The target is a BlaI family transcriptional regulator from an Oscillospiraceae bacterium. The site combines helical surface with neighbouring strands and loops, and the binder is a 91-residue miniprotein.

Target sequence: MKQVKISDAELVLMERIWAKEGIRAAQLVQLEKEEMGWSRNTTYTLLTRMVEKGIIRRDEPGFCCTALISKEQVRAGQTHTLIEKLYEGSRQMFLASFLKSEKISAKELEEIRRMIEEDEK

Starting binder: SRDEEILKALIEYYKKGLIENEDDAAVILAELNGLDPLEYFKKLAAIEGEADEGDEGAISEEEISDEQKALVRSIYEQAQRVYAEIKRLEQ

Computed backbone of the complex, before any changes:
Amino acid sequence: MKQVKISDAELVLMERIWAKEGIRAAQLVQLEKEEMGWSRNTTYTLLTRMVEKGIIRRDEPGFCCTALISKEQVRAGQTHTLIEKLYEGSRQMFLASFLKSEKISAKELEEIRRMIEEDEK
Amino acid sequence: SRDEEILKALIEYYKKGLIENEDDAAVILAELNGLDPLEYFKKLAAIEGEADEGDEGAISEEEISDEQKALVRSIYEQAQRVYAEIKRLEQ
Repeated sequence: MKQVKISDAELVLMERIWAKEGIRAAQLVQLEKEEMGWSRNTTYTLLTRMVEKGIIRRDEPGFCCTALISKEQVRAGQTHTLIEKLYEGSRQMFLASFLKSEKISAKELEEIRRMIEEDEK
Repeated sequence: SRDEEILKALIEYYKKGLIENEDDAAVILAELNGLDPLEYFKKLAAIEGEADEGDEGAISEEEISDEQKALVRSIYEQAQRVYAEIKRLEQ
């Protein structure tokens, strides 16, 4: 699975696009003006860059946005960035720290192990 | 007339759910004039004095020719007129 790294601002827009495939740029402008206080120019600039990066496709008429990447690809990319920045790139260090801080029980660990084994089959 | 043909086309887009506000109409009219919506709205923002100081790629009104200012204004005025007429006919 290909990991995709995006900015926080791009993620705000991606969440809208995943929720409504084909959402128009003017709808996004209105939503983000109300929710984030972004100017029309800010929203269009981000959308254009997202098209250039290949994470969305725009269609005419109306500048309709379609996601080209999945939530899972972004989650993987964001998690990879977190591990690199805070855990020296060590997946083991990240998992150990997370499991300890969240006080994950042995029962929960076993449930997680079973979920992983099902996906591998 | 050309204006009547444009109104008819935008009414069809409205029926398809592609126009729900004046900005939607302006996007389509900009596209019909061969203008990229991002560049169109950058120019509109500059002309209206709404350019965000921190926006990357923001342009000043002085960078836009008088001919382009007229075009950008006319597109938005047409968008407003067309959208108002669509709403009137809906009633």

All structures and binding effects here are computed, and none has been measured. Each trial mutates the template, the best binder so far.

What happens when the starting design takes p.Ile28His and p.Leu44Met? The pair is predicted to impair binding severely and is dropped. Binder Ile28, in helix 2, only grazes target Pro61 and Gly62, while Leu44, in helix 3, grazes target Arg40. The mutant cannot be placed reliably on the target, which such faint contacts do not explain.

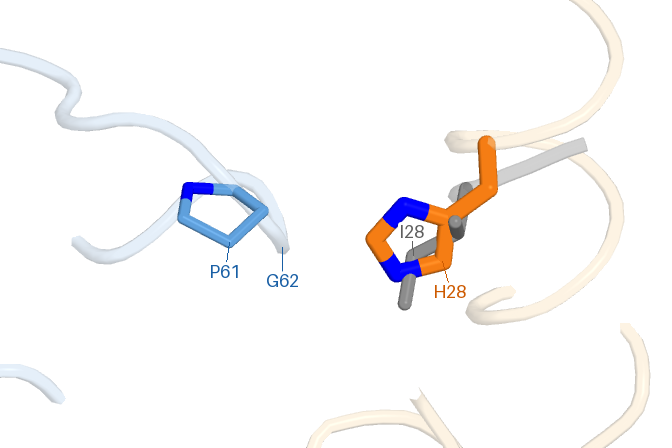
Binder p.Ile28His beside target Pro61 and Gly62, with the old side chain gray, the new one orange and target residues blue. The close-ups each come from a single predicted structure, whose polar contacts are dashed; only those that persist from model to model count as bonds in the text.

How do p.Asp36Glu and p.Leu38Glu fare? They give a better predicted binder, which becomes the template. Binder loop residue 36 keeps its salt bridge to target Arg58. In helix 3, Glu38 lies against target Tyr44, Thr45 and Thr48 as leucine did, but adds hydrogen bonds to the threonines. Pairing with those hydroxyls plausibly helps, though neither mutation is tested alone.

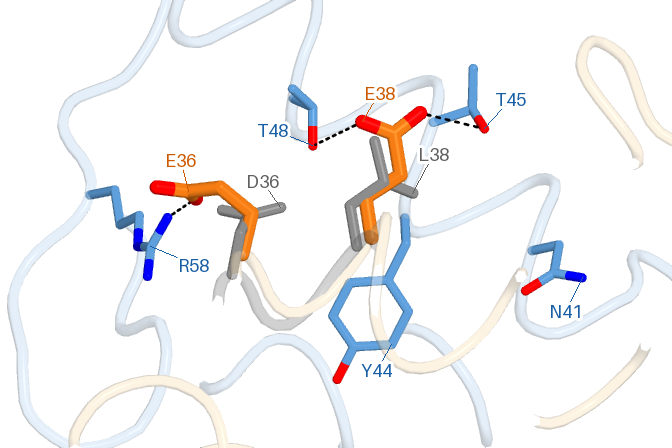
Binder p.Leu38Glu and p.Asp36Glu with target Tyr44, Thr45, Thr48 and Arg58.

What comes of p.Leu18Ala with p.Leu44Tyr? The design ranks far worse, so the template stays. Binder loop residue 18 retains its backbone hydrogen bond to target Arg24, but alanine loses leucine's packing on target Pro61. Tyr44 of the binder still only brushes target Arg40. Lost packing or poorly accommodated tyrosine bulk could be responsible.

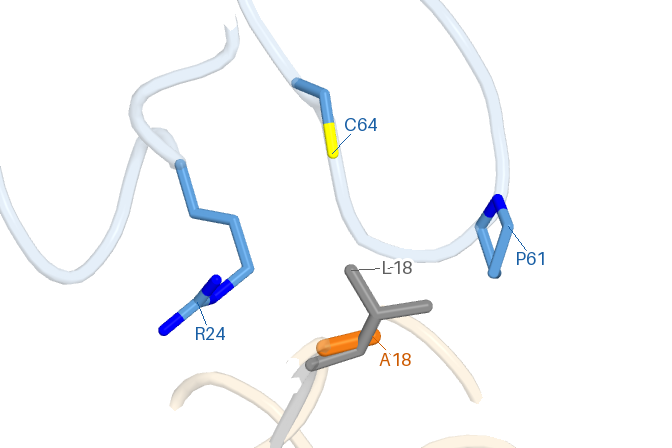
Binder p.Leu18Ala near target Arg24, Pro61 and Cys64.

Where do p.Leu18Gln, p.Phe41Trp and p.Asp55Tyr lead? Predicted binding is greatly impaired, and none is kept. Binder Gln18 also loses target Pro61, while Trp41, in helix 3, preserves packing on target Arg40 and Tyr44. In a binder loop, Tyr55 trades aspartate's hydrogen bonds to target Ser39 and Thr42 for one to Thr45. A small carboxylate may suit this polar patch better.

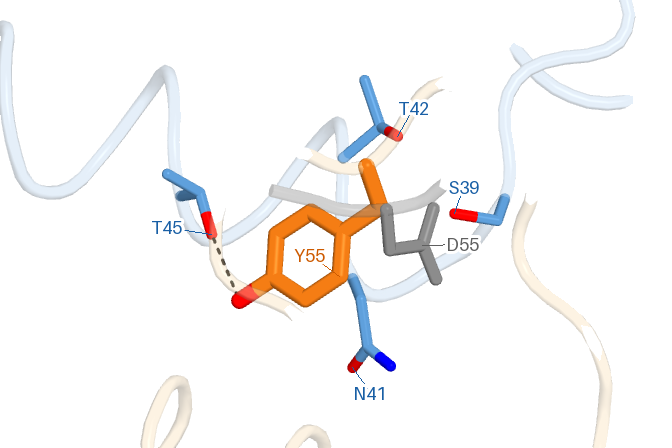
Binder p.Asp55Tyr among target Ser39, Asn41, Thr42 and Thr45.

And p.Tyr13Met, p.Asp24Glu and p.Asp55Ser together? This much poorer predicted binder is discarded. In the template, Tyr13 of helix 1 rests on target Pro61, Asp24 of helix 2 forms a salt bridge with target Arg24, and Asp55 bonds to target Ser39 and Thr42. No dependable complex emerges for the mutant, so the damage cannot be traced to one position.

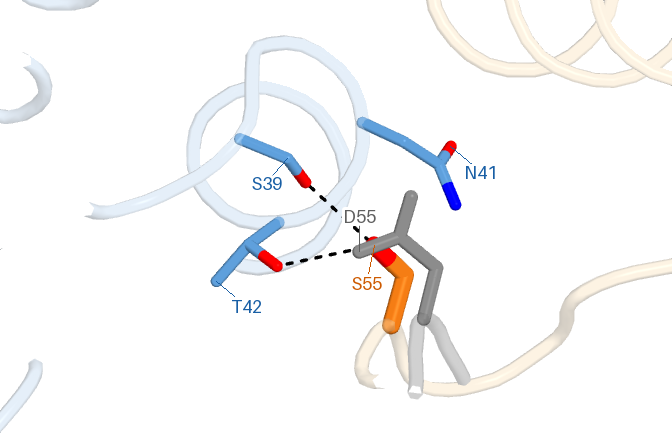
Binder p.Asp55Ser with target Ser39, Asn41 and Thr42.

What is the effect of p.Val27Ile, p.Glu31Asp and p.Pro37Lys? They rank far worse and are set aside. In binder helix 2, Val27 touches target Gly62, and Glu31 pairs with target Arg58 and hydrogen-bonds to the backbone of Gly62 and Phe63. Binder Pro37, in helix 3, nestles against target Tyr44, Arg58 and Phe63. The mutant's placement is uncertain, but aspartate may fall short of that backbone, and lysine may repel the arginine.

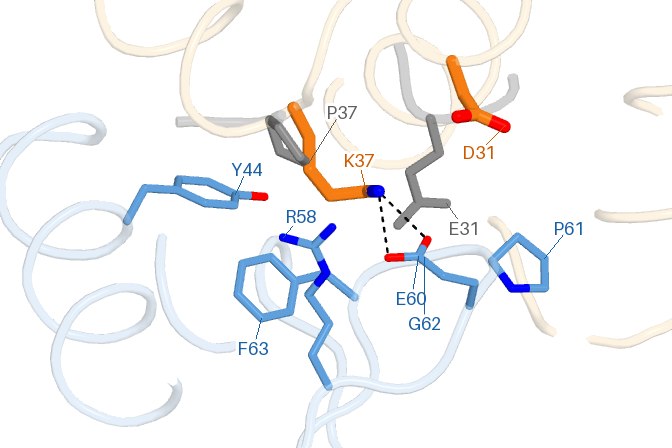
Binder p.Pro37Lys and p.Glu31Asp by target Tyr44, Arg58, Gly62 and Phe63.

How does the template respond to p.Glu31Tyr and p.Glu56Trp? The pair is predicted to impair binding sharply and is rejected. Aromatic rings replace the binder's Glu31 carboxylate and that of loop residue Glu56, which forms a salt bridge with target Arg49. Either loss could explain why no convincing binding arrangement is found.

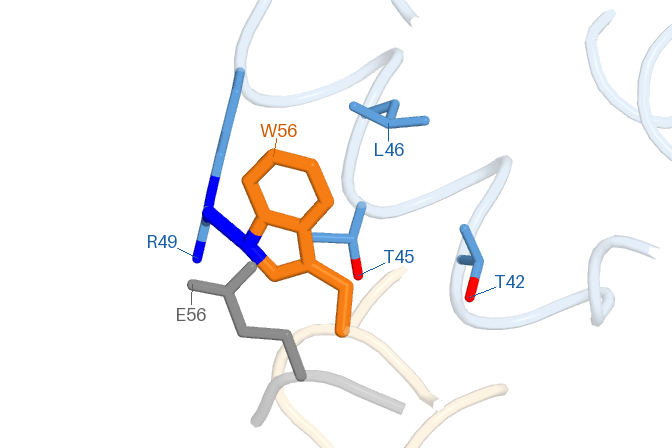
Binder p.Glu56Trp near target Thr45 and Arg49.

What about p.Glu36Asp, p.Glu38Val and p.Ala45Asp? These are predicted to improve binding, and all enter the template. Binder residue 36 returns to aspartate, still paired with target Arg58. Val38 gives up the threonine hydrogen bonds and sits against target Tyr44 and Phe63. In binder helix 3, Ala45 hardly reached target Asn41, whereas Asp45 makes a salt bridge to target Arg40. That charge pair and valine's hydrophobic packing may together outweigh the lost bonds.

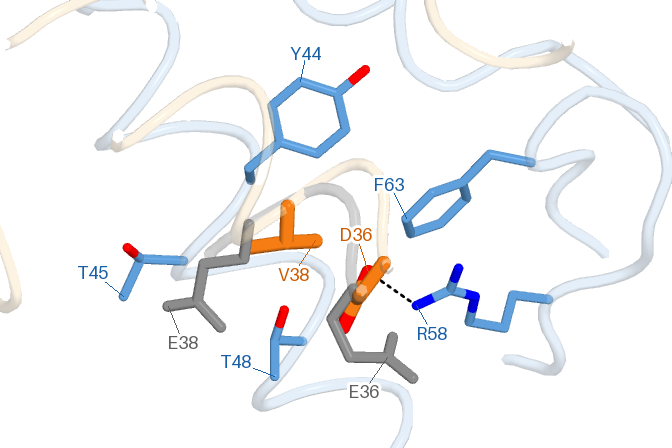
Binder p.Glu38Val and p.Glu36Asp with target Tyr44, Thr45, Thr48, Arg58 and Phe63.

How does p.Asp36Glu do alongside p.Glu56Trp? The combination ranks far worse, leaving the template unchanged. Binder Glu36 maintains the bridge to target Arg58, but Trp56 makes no lasting contact, forfeiting the salt bridge to target Arg49 and a backbone hydrogen bond to target Asn41. Since Glu36 featured in an earlier improvement, tryptophan is the likelier cause.

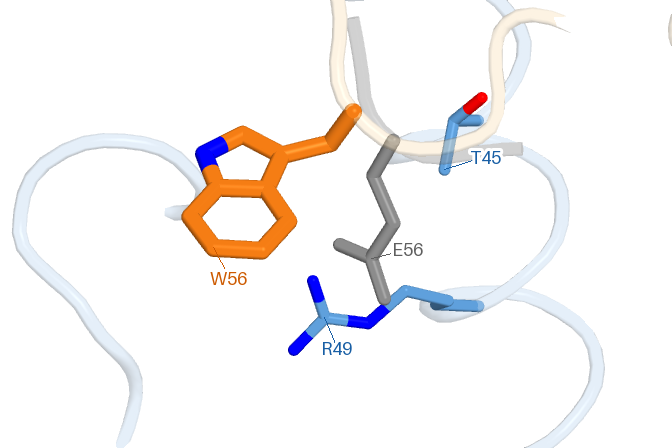
Binder p.Glu56Trp with target Thr45 and Arg49.

What follows from p.Asp24Trp and p.Ile28Gln? The result is a far poorer predicted binder and is not retained. Tryptophan removes the charge that binder Asp24 offers target Arg24, and glutamine puts a polar group at the edge of target Pro61 and Gly62. Either could matter, but the modelled complex is too uncertain to say.

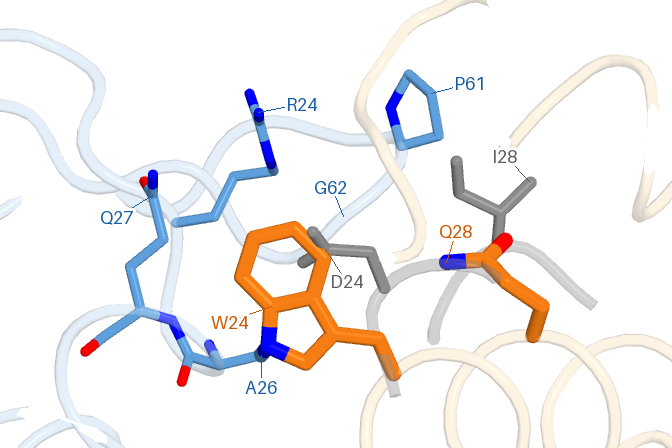
Binder p.Asp24Trp and p.Ile28Gln near target Arg24, Pro61 and Gly62.

How do p.Leu18Glu and p.Asp24Glu compare with the template? They rank much worse and go no further. Both new glutamates form salt bridges with target Arg24, but binder Glu20 loses its own, and binder residue 24 shifts its packing to target Ala26 and Gln27. The acids may be competing for one arginine, so extra charge need not add attraction.

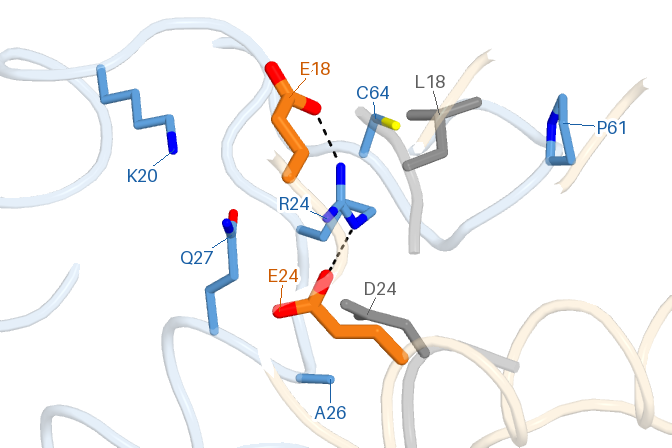
Binder p.Asp24Glu and p.Leu18Glu around target Arg24, Ala26 and Gln27.

What do p.Glu31Tyr and p.Val38Leu bring? Predicted binding is heavily impaired, so the template stands. Binder Tyr31 ends the like-charge encounter with target Glu60, but loses the packing on Pro61 and the hydrogen bonds to the Gly62 and Phe63 backbone. Binder Leu38 keeps target Tyr44 and exchanges Phe63 for Thr45. The backbone bonds seem worth more than relief from repulsion, although leucine may share the blame.

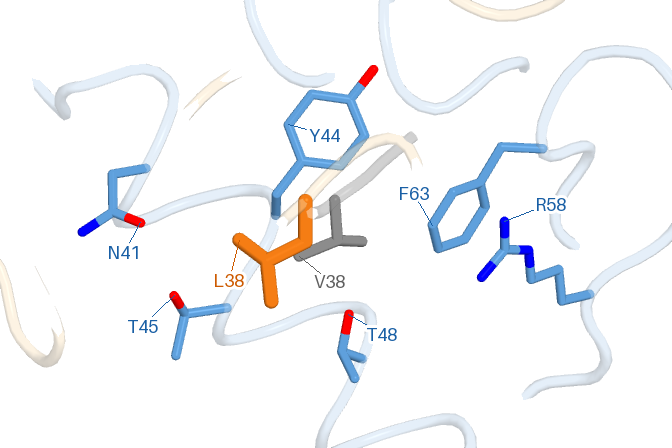
Binder p.Val38Leu with target Tyr44, Thr45 and Phe63.

How does the design fare with p.Ile28Arg and p.Glu31Leu? It ranks far worse and is abandoned. Both binder positions face the target's Pro61 loop, and the mutant finds no trustworthy fit. Leucine's side chain cannot accept the hydrogen bonds that Glu31 does, a plausible cause, though the long, charged arginine could also interfere.

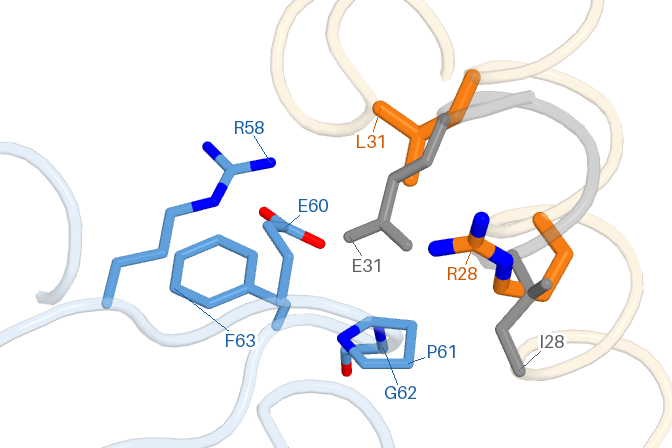
Binder p.Glu31Leu and p.Ile28Arg facing target Glu60, Pro61, Gly62 and Phe63.

What results from p.Asn21Ser and p.Val38His? This is a better predicted binder and takes over as the template. Binder loop residue 21 stays peripheral, skimming target Ala26 instead of Gln30. Binder His38 leaves target Phe63, lies against Tyr44 and Thr45, and hydrogen-bonds to Asn41, Thr45 and Thr48. A ring that both packs and bonds probably suits this mixed surface, though serine's share is unresolved.

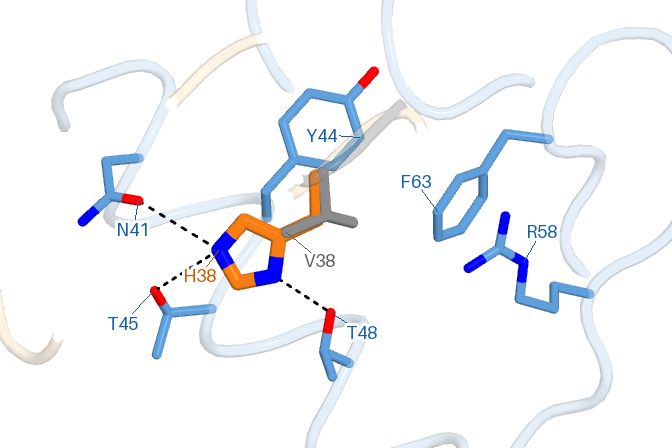
Binder p.Val38His among target Asn41, Tyr44, Thr45 and Thr48.

What do p.Asp23Arg and p.Asp55Glu do? They are predicted to impair binding severely, and neither is adopted. Binder Asp23, in helix 2, forms a salt bridge with target Arg40, so reversing its charge probably introduces repulsion. Glutamate may also overshoot Asp55's place by target Ser39 and Asn41. With no reliable complex, both explanations remain tentative.

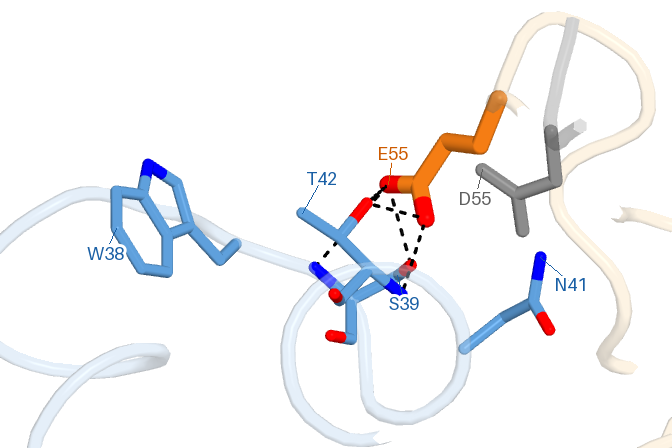
Binder p.Asp55Glu beside target Ser39, Asn41 and Thr42.

Where do p.Leu18Phe and p.Val27Ser leave the design? It ranks far worse, and the template is retained. Binder Phe18 keeps its backbone bond to target Arg24 but moves its packing to Pro61 and Cys64. Ser27 scarcely meets target Gly62, where valine packed. Binder Glu31 also loses target Pro61 and its bond to Phe63, and binder Pro37 loses Phe63, suggesting a looser fit along this loop.

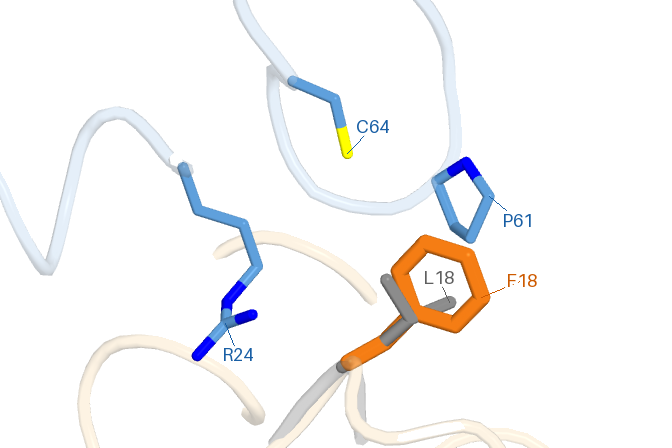
Binder p.Leu18Phe with target Arg24, Pro61 and Cys64.

The best design overall carries p.Asn21Ser, p.Leu38His and p.Ala45Asp relative to the start. It ranks far better than the starting binder, and its interface is predicted with confidence.

Final binder: SRDEEILKALIEYYKKGLIESEDDAAVILAELNGLDPHEYFKKLDAIEGEADEGDEGAISEEEISDEQKALVRSIYEQAQRVYAEIKRLEQ

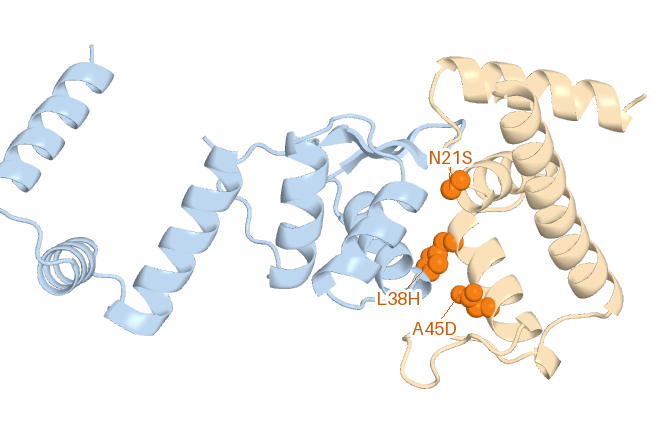
The final complex, with the target pale blue, the binder pale orange and side chains that differ from the start as orange spheres.

The predictions favor well-placed acids facing this target's arginines: binder Glu20 and Asp24 at Arg24, Asp23 and Asp45 at Arg40, Glu56 at Arg49, and aspartate or glutamate at position 36 for Arg58. They also favor binder Glu31 bonding to the target's Gly62 and Phe63 backbone, and Asp55 beside target Ser39. Binder position 38 accepts varied chemistry, with histidine offering both packing on target Tyr44 and hydrogen bonds to the nearby threonines.

Around these polar contacts, the favored binder keeps Tyr13, Val27 and Ile28 against the target's Pro61 loop, Leu18 on target Arg24, Pro37 on target Phe63, and Phe41 on target Arg40 and Tyr44. Although mutations were only assessed in combination, the predictions argue against removing or reversing the acidic charges, changing the length of binder residues 24, 31 or 55, crowding more acids around target Arg24, and replacing binder Leu18 or Ile28.